Student: The target is a DUF1659 domain-containing protein from Phascolarctobacterium: MKGAENMTVSKNPTSLKLSMDVENGTNSLGAMQTKSTSVGSVRLDAEAAKCLAVTEAIGELMSHAVVNVYVTEKAELDKAE

The starting antibody Fv is: VH: QVQLVQSGAEVKKPGSSVKVSCKASGGSFSDFVISWVRQAPGQGLEWMGSILPLFQMTNYAQKFQGRVTITADESTSTAYMELSSLRSEDTAVYYCARSRNRAFPHWGQGTLVTVSS VL: DIQMTQSPSSVSASVGDRVTITCRASQGIRDYLNWYQQKPGKAPKLLIYAASNLQSGVPSRFSGSGSGTDFTLTISSLQPEDFATYYCQQSFNGYTFGQGTKVEIK

A model of the two together, with the target as the first chain:
């Protein structure tokens, strides 16, 4: 997408993805390490509380201690007329 | 209110398979872990495996790996547990349970499976 | 798999007694430890989750404590309806139950 003189650019969300950081051992200094793990895609209108609950259920099932939960939005940038 | 209703009692011969159903109602299905636990007569509780229906993700107890298959049908809110190569020591009551807070507050009524010649 | 060892195997007690049941994990499980009560012919009933949290609808005479590998369920004053079998369960990695503790009338 080119920058535009006198143009309006819109941002159109196309997907929301969940991911989590799980505990992944300790380093040589004894500090807890984390690993980023993909959860999956969710509806654009998904509530944050529901996303958190689903992600914690996955951590439970996969025997992971969940540290953080993230929502990543992918959006299209379009030139408006 | 969450309710879990299981299929009826079964009598099976050694070497065959059994498939027990667990229908959930009164709450969400796909985004909660469903687990299968059995109890042989006079014995303790033994976890067999679990599923998260939303992603069809499973985790099986090592003892049952290769003999148990857990599936879920989101459209009917029903989980299934199939145990193959049945032996007499598989005679037990089989329960389904739904997780909350890494614990099982909701249980099905149990399904007696009897394995005899 | 994580092994869970309960003790004692059985307790003979009277109404009003304080009953203590212990559960030991073969490795650290943080506070991911649950307690259940089961009566004959019935599904288990959740009492305590995350080592010390009382499940909704469970009487306050039940309490749980511990972390890591050693956990305790306490019934402060035993009631007639508390004669049952009690199970601990770890939920740190999979779900493993202890062998059970039967609480019987003395």
């Amino acid at each position: 997408m080119k920058g535009a003189e006198n143009m309006t650019v819109s941002k159109n969300p196309t997907s929301l993805k969940l991911s989590m950081d799980v505990e992944n051992g300790t380093n040589s200094l004894g500090a807890m390490q984390t690993k980023s793990t993909s959860v999956g895609s969710v509806r654009l209108d998904a509530e944050a509380a529901k996303c958190l609950a689903v992600t914690e259920a996955i951590g439970e099932l996969m025997s992971h201690a969940v540290v953080n939960v993230y929502v990543t939005e992918k959006a299209e940038l379009d030139k408006a007329e | 209110q969450v309710q879990l209703v299981q299929s009826g009692a079964e009598v099976k011969k050694p070497g065959s398979s059994v498939k027990v159903s667990c229908k959930a109602s009164g709450g969400s299905f796909s985004d909660f872990v469903i687990s299968w636990v059995r109890q042989a007569p006079g014995q303790g509780l033994e976890w067999m495996g679990s599923i998260l229906p939303l992603f069809q993700m499973t985790n099986y107890a090592q003892k049952f790996q290769g003999r148990v298959t857990i599936t879920a049908d989101e459209s009917t809110s029903t989980a299934y547990m199939e145990l193959s190569s049945l032996r007499s020591e598989d005679t037990a009551v089989y329960y389904c349970a739904r997780s909350r807070n890494r614990a099982f507050p909701h249980w099905g009524q149990g399904t007696l499976v009897t394995v005899s010649s | 798999d994580i092994q869970m060892t309960q003790s004692p195997s059985s307790v003979s007690a009277s109404v009003g007694d304080r009953v203590t049941i212990t559960c030991r994990a073969s490795q650290g499980i943080r506070d991911y430890l649950n307690w259940y009560q089961q009566k004959p012919g019935k599904a288990p009933k959740l009492l305590i989750y995350a080592a010390s949290n009382l499940q909704s609808g469970v009487p306050s005479r039940f309490s749980g404590s511990g972390s890591g590998t050693d956990f305790t369920l306490t019934i402060s004053s035993l009631q007639p309806e508390d004669f049952a079998t009690y199970y601990c369960q770890q939920s740190f990695n999979g779900y493993t139950f202890g062998q059970g503790t039967k609480v019987e009338i003395k």

Where do they meet?

Tutor: VH covers a largely hydrophobic helical surface formed by the target's Val54, Ala57, Ile58 and Leu61, while VL reaches Glu23 and Ser63. Both chains hydrogen-bond to Glu60. Numbering is sequential along each chain, and residues without VH or VL are the target's. All structures and outcomes here are computed predictions, untested by experiment. Each mutant is compared with the reference, the best design so far.

Student: How does VH Phe55 to Leu with VH Asn59 to Ile compare?

Tutor: It probably matches the reference, which stays. VH Leu55 still packs against Ile58. VH Ile59 keeps contact with Leu61, but its hydrocarbon side chain cannot make asparagine's hydrogen bond to that backbone.

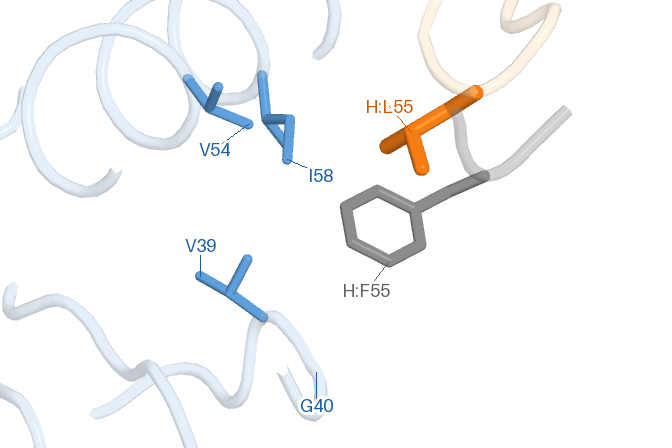
VH Phe55 to Leu near Val54 and Ile58, with the old side chain gray, the new orange and target residues blue. In every panel, a dashed line is a polar contact in that particular model; the text counts only contacts that most of the models share.

Student: Do VH Arg102 to Ile and VL Asn93 to Tyr destabilize the association?

Tutor: Yes, it is predicted to be less stable. VH Arg102 lies against Glu60 and hydrogen-bonds to the His64 backbone, while VL Asn93 bonds to Ser63. Losing those polar links may hurt, but the mutant cannot be placed reliably, so its contacts are unknown.

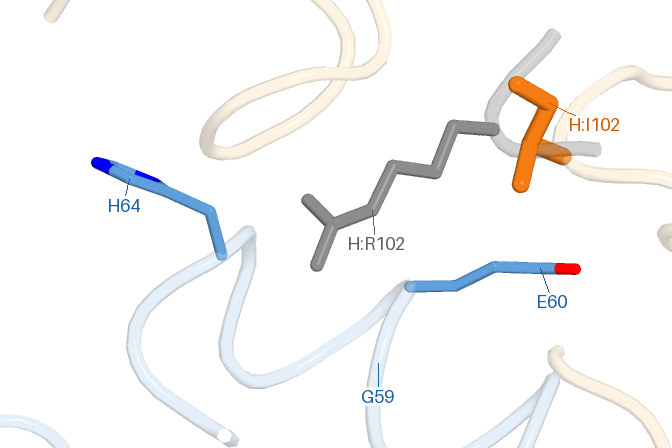
VH Arg102 to Ile beside Gly59, Glu60 and His64.

Student: What follows from VH Asp31 to Glu and VH Leu54 to Trp?

Tutor: Predicted binding becomes stronger, and this is the new reference. VH position 31 gives up its salt bridge to Lys50 and packs along Lys50, Ala53 and Val54. The broad VH Trp54 ring keeps leucine's contact with Val54 and adds Val42 and Lys50. Wider coverage plausibly explains the pair's gain.

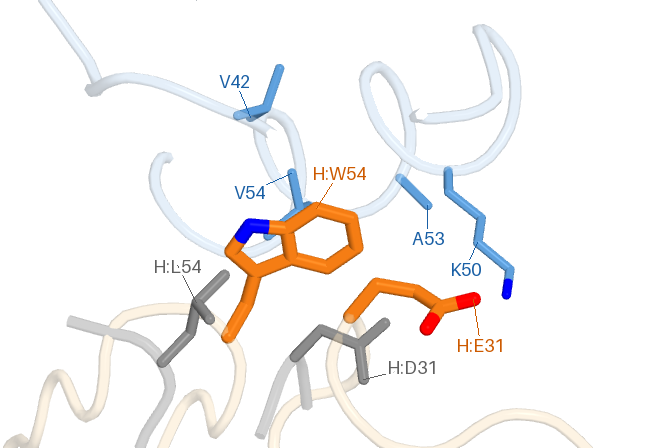
VH Asp31 to Glu and VH Leu54 to Trp with Val42, Lys50, Ala53 and Val54.

Student: Do VL Arg30 to Leu and VL Phe92 to Leu weaken or strengthen the grip?

Tutor: Neither, according to the predictions, so the reference stays. The VL Arg30 salt bridge to Glu23 disappears, VL position 92 only grazes Ser63 either way, and VL Tyr32 gains contact with Ala65. That salt bridge seems dispensable here.

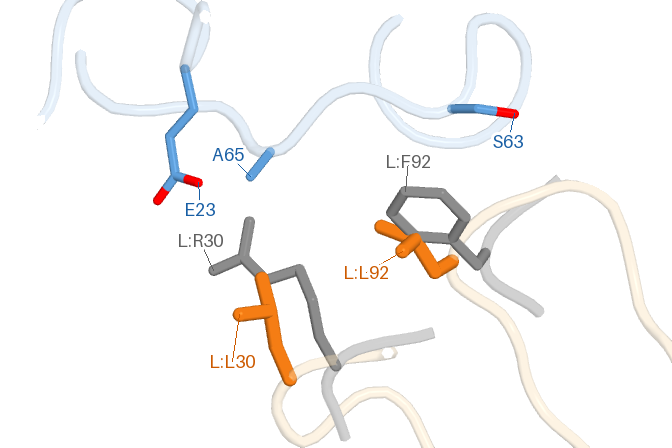
VL Arg30 to Leu and VL Phe92 to Leu with Glu23, Ser63 and Ala65.

Student: Is VH Leu52 to Met with VH Phe55 to Trp worth it?

Tutor: Probably not; binding is predicted to fall. VH position 52 still meets Val54, Ala57 and Ile58, and VH position 55 still meets Val39, Gly40, Val54 and Ile58. These unchanged contacts don't explain the drop.

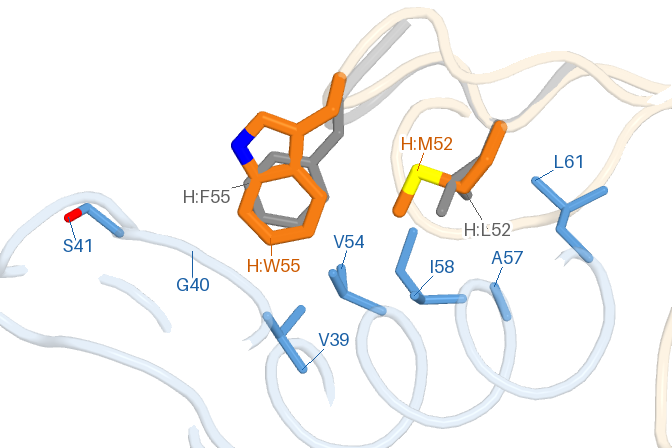
VH Leu52 to Met and VH Phe55 to Trp near Val39, Val54, Ala57 and Ile58.

Student: How do VH Met57 to Leu and VL Phe92 to Ile fare?

Tutor: The mutant probably performs like the reference and is not kept. VH position 57 trades Ile58 for Leu61 and Met62, one hydrophobic patch for another. VL position 92 gains a hydrogen bond to Ser63 through its own backbone, with no evident net benefit.

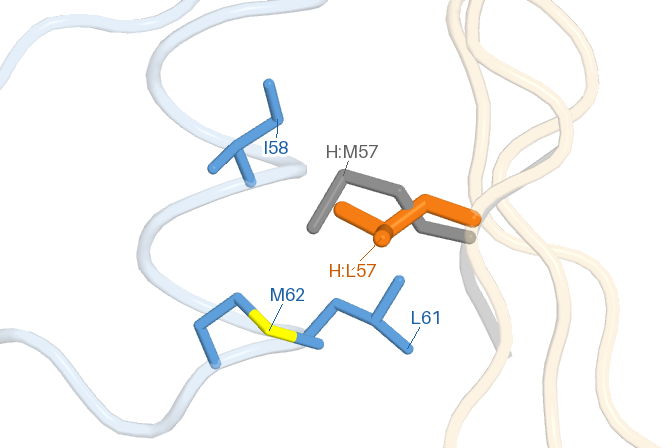
VH Met57 to Leu with Ile58, Leu61 and Met62.

Student: Is the complex less stable with VH Glu31 to Met and VH Arg102 to Ser?

Tutor: No, computed stability is about the same, so we keep the reference. VH Met31 holds Ala53 and Val54 but lets go of Lys50. VH Ser102 loses arginine's bond to the Gly59 backbone, yet bonds to His64 and, through its own backbone, to Glu60. A small polar residue can apparently serve here.

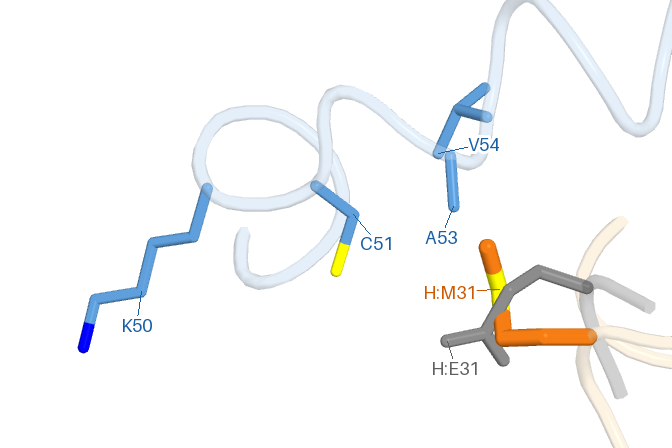
VH Glu31 to Met with Lys50, Ala53 and Val54.

Student: What do VH Val33 to Asn and VH Phe104 to Trp do to binding?

Tutor: It is expected to strengthen, and both edits carry forward. Where valine packs on Ala57, VH Asn33 also hydrogen-bonds to that residue's backbone and reaches Leu61. VH Trp104 just brushes Glu60, whereas phenylalanine has no lasting contact. The contacts point toward VH Asn33, though neither edit is isolated.

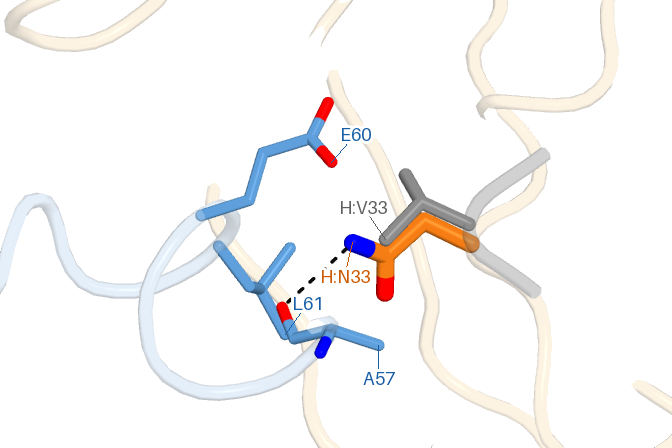
VH Val33 to Asn with Ala57, Glu60 and Leu61.

Student: Which way does the grip move with VH Asn33 to Gly and VL Phe92 to Ile?

Tutor: It is predicted to weaken. Glycine has no side chain, and the contacts with Ala57 and Leu61 vanish. VL position 92 still only skims Ser63, so the emptied VH position is the likelier cause.

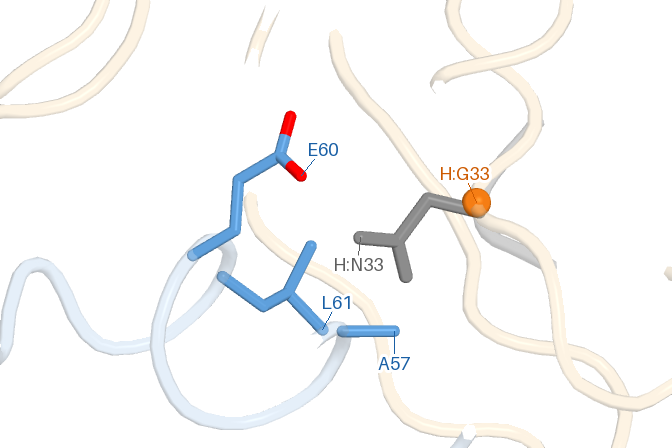
VH Asn33 to Gly with Ala57, Glu60 and Leu61.

Student: Would VH Phe55 to Tyr with VH Thr58 to Trp pay off?

Tutor: Probably not; predicted binding falls sharply. VH Phe55 sits against Val39, Gly40, Val54 and Ile58, a nonpolar setting that may not suit a hydroxyl. VH Thr58 scarcely meets Leu61 and Met62, and tryptophan is much bulkier. With no dependable pose for the mutant, the cause remains uncertain.

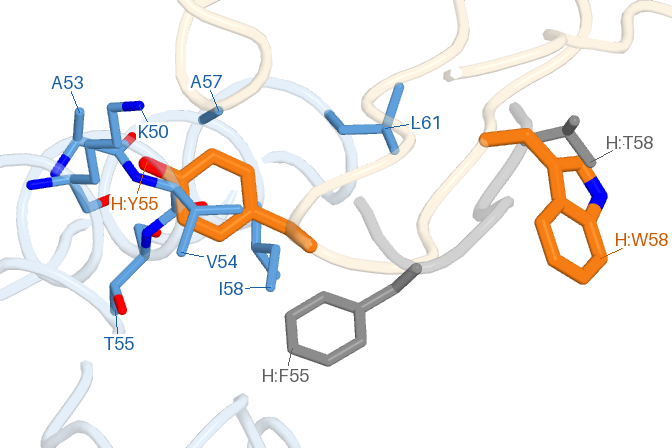
VH Phe55 to Tyr and VH Thr58 to Trp, laid onto the reference pose near Val54, Ile58 and Leu61.

Student: How would you rate VH Ser50 to Tyr with VH Trp104 to Ala?

Tutor: It probably falls far below the reference. VH Tyr50 presses on Leu61, which serine hardly reaches, but VH Asn33 and VH Asn59 lose their hold on Leu61, despite new hydrogen bonds to Glu60 and Met62. The ring may crowd its neighbors. VH Ala104 loses the faint Glu60 contact, and removing so much bulk could also unsettle the loop.

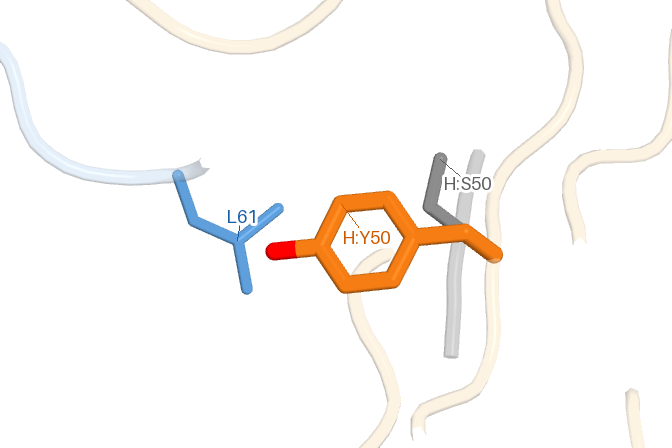
VH Ser50 to Tyr beside Leu61.

Student: Do VH Asn33 to Ile and VL Phe92 to Ser make the association less stable?

Tutor: No, it is modelled as more stable, and becomes the reference. VH Ile33 gives up the bond to the Ala57 backbone but packs on Ala57, Glu60 and Leu61, suggesting that filling this space matters more than bonding. VL position 92 remains marginal at Ser63, though its contribution cannot be separated.

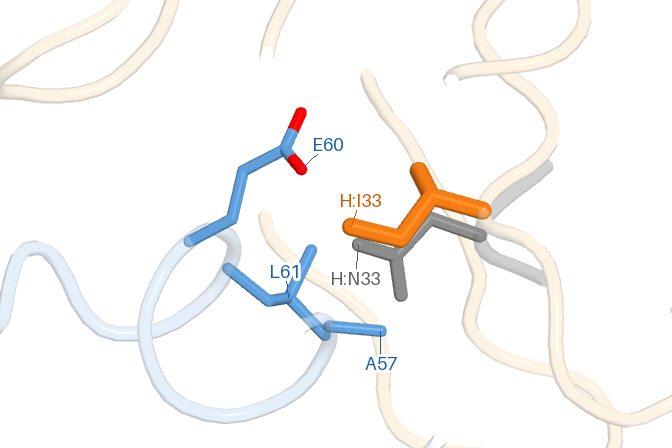
VH Asn33 to Ile with Ala57, Glu60 and Leu61.

Student: What is the consequence of VL Ser92 to Asp and VL Gly94 to Asn?

Tutor: Predicted binding is essentially unchanged, as is the reference. Both positions still only brush Ser63, and VL Asn94 also grazes Leu61. VL Tyr32 gains packing on Ala65, while VH Asn59 loses it on Leu61.

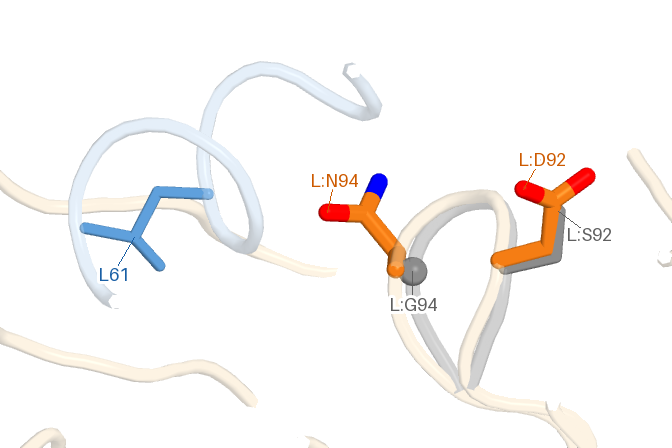
VL Ser92 to Asp and VL Gly94 to Asn near Leu61.

Student: Do VH Leu52 to Phe and VH Thr58 to Val tighten or loosen the grip?

Tutor: They are predicted to loosen it greatly. VH Phe52 keeps leucine's partners Val54, Ala57 and Ile58, and VH position 58 stays at the fringe of Leu61. However, VH Glu31 loses Ala53 and Val54, and VH Trp54 loses Val42. Perhaps the ring wedges those neighbors away from the target.

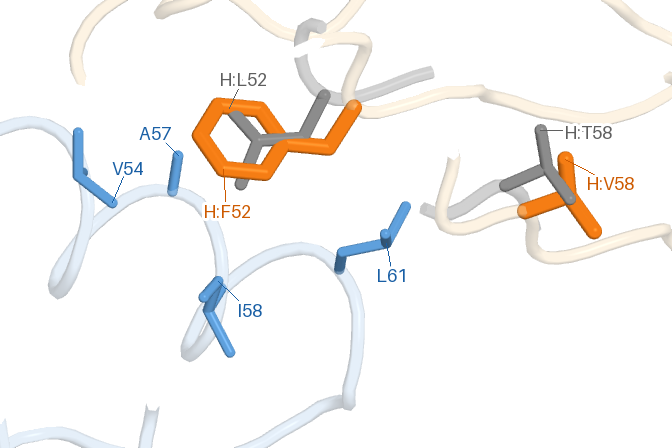
VH Leu52 to Phe and VH Thr58 to Val with Val54, Ala57, Ile58 and Leu61.

Student: Are VH Trp54 to Met and VH Arg102 to Tyr worthwhile?

Tutor: Probably not; weaker binding is expected. The slimmer VH Met54 retains Val54 but loses Val42 and Lys50. VH Tyr102 keeps packing on Glu60 and adds a backbone bond to it, but drops the bond to His64. Either loss could matter.

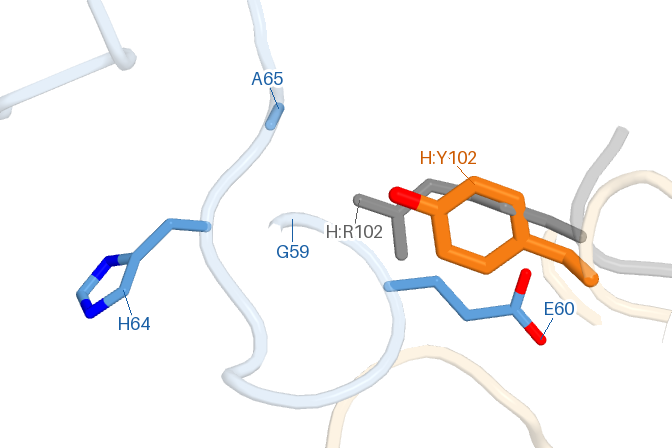
VH Arg102 to Tyr with Gly59, Glu60, His64 and Ala65.

Student: How does VH Ile33 to Trp with VH Ser50 to Val compare?

Tutor: It probably underperforms the reference by a wide margin. VH Trp33 bonds to the Ala57 backbone and trades Glu60 packing for Ile58, while VH Val50 loses serine's light touch on Leu61. VH Asn59 lets go of Leu61 and VH Met57 of Met62, suggesting displacement by the large ring.

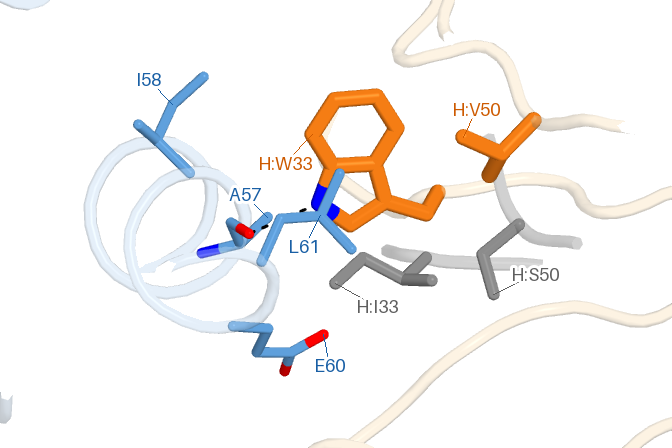
VH Ile33 to Trp and VH Ser50 to Val with Ala57, Ile58, Glu60 and Leu61.

Student: Which design is best overall?

Tutor: The one carrying VH Glu31, VH Ile33, VH Trp54, VH Trp104 and VL Ser92. It is predicted to bind far better than the start, with moderate confidence in its interface. Its sequence is: VH: QVQLVQSGAEVKKPGSSVKVSCKASGGSFSEFIISWVRQAPGQGLEWMGSILPWFQMTNYAQKFQGRVTITADESTSTAYMELSSLRSEDTAVYYCARSRNRAWPHWGQGTLVTVSS VL: DIQMTQSPSSVSASVGDRVTITCRASQGIRDYLNWYQQKPGKAPKLLIYAASNLQSGVPSRFSGSGSGTDFTLTISSLQPEDFATYYCQQSSNGYTFGQGTKVEIK

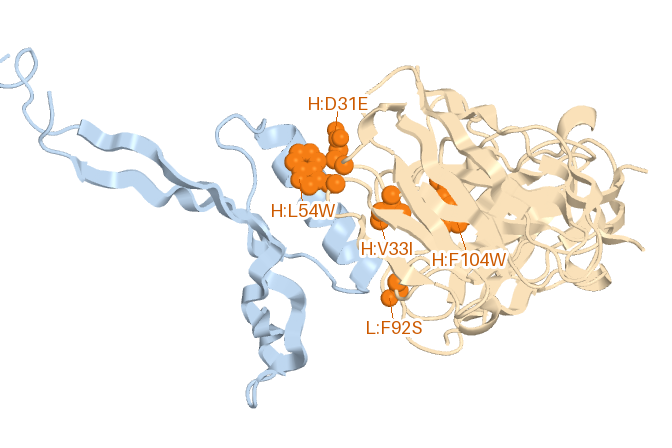
The final complex, with the target pale blue, the binder pale orange and changed side chains as orange spheres.

Student: So what does this target want?

Tutor: The predictions favor close hydrophobic packing along its helix: medium-sized VH Ile33 on Ala57 and Leu61, VH Leu52 and VH Phe55 on Val54 and Ile58, and VH Met57 toward Met62. Near Lys50 they favor reach, from VH Glu31 and the broad VH Trp54.

Polar partners complete the interface: VH Ser99 and VL Tyr95 for Glu60, VH Asn59 for the Leu61 backbone, VH Arg102 for the His64 backbone, and VL Asn93 for Ser63. VL positions 30 and 92 appear tolerant.

The predictions disfavor glycine at VH position 33, large rings at VH positions 33, 50 and 52, and mutants that replace VH Thr58 or shrink VH Trp54 or VH Trp104. Because every edit comes paired with another, these individual preferences remain inferences.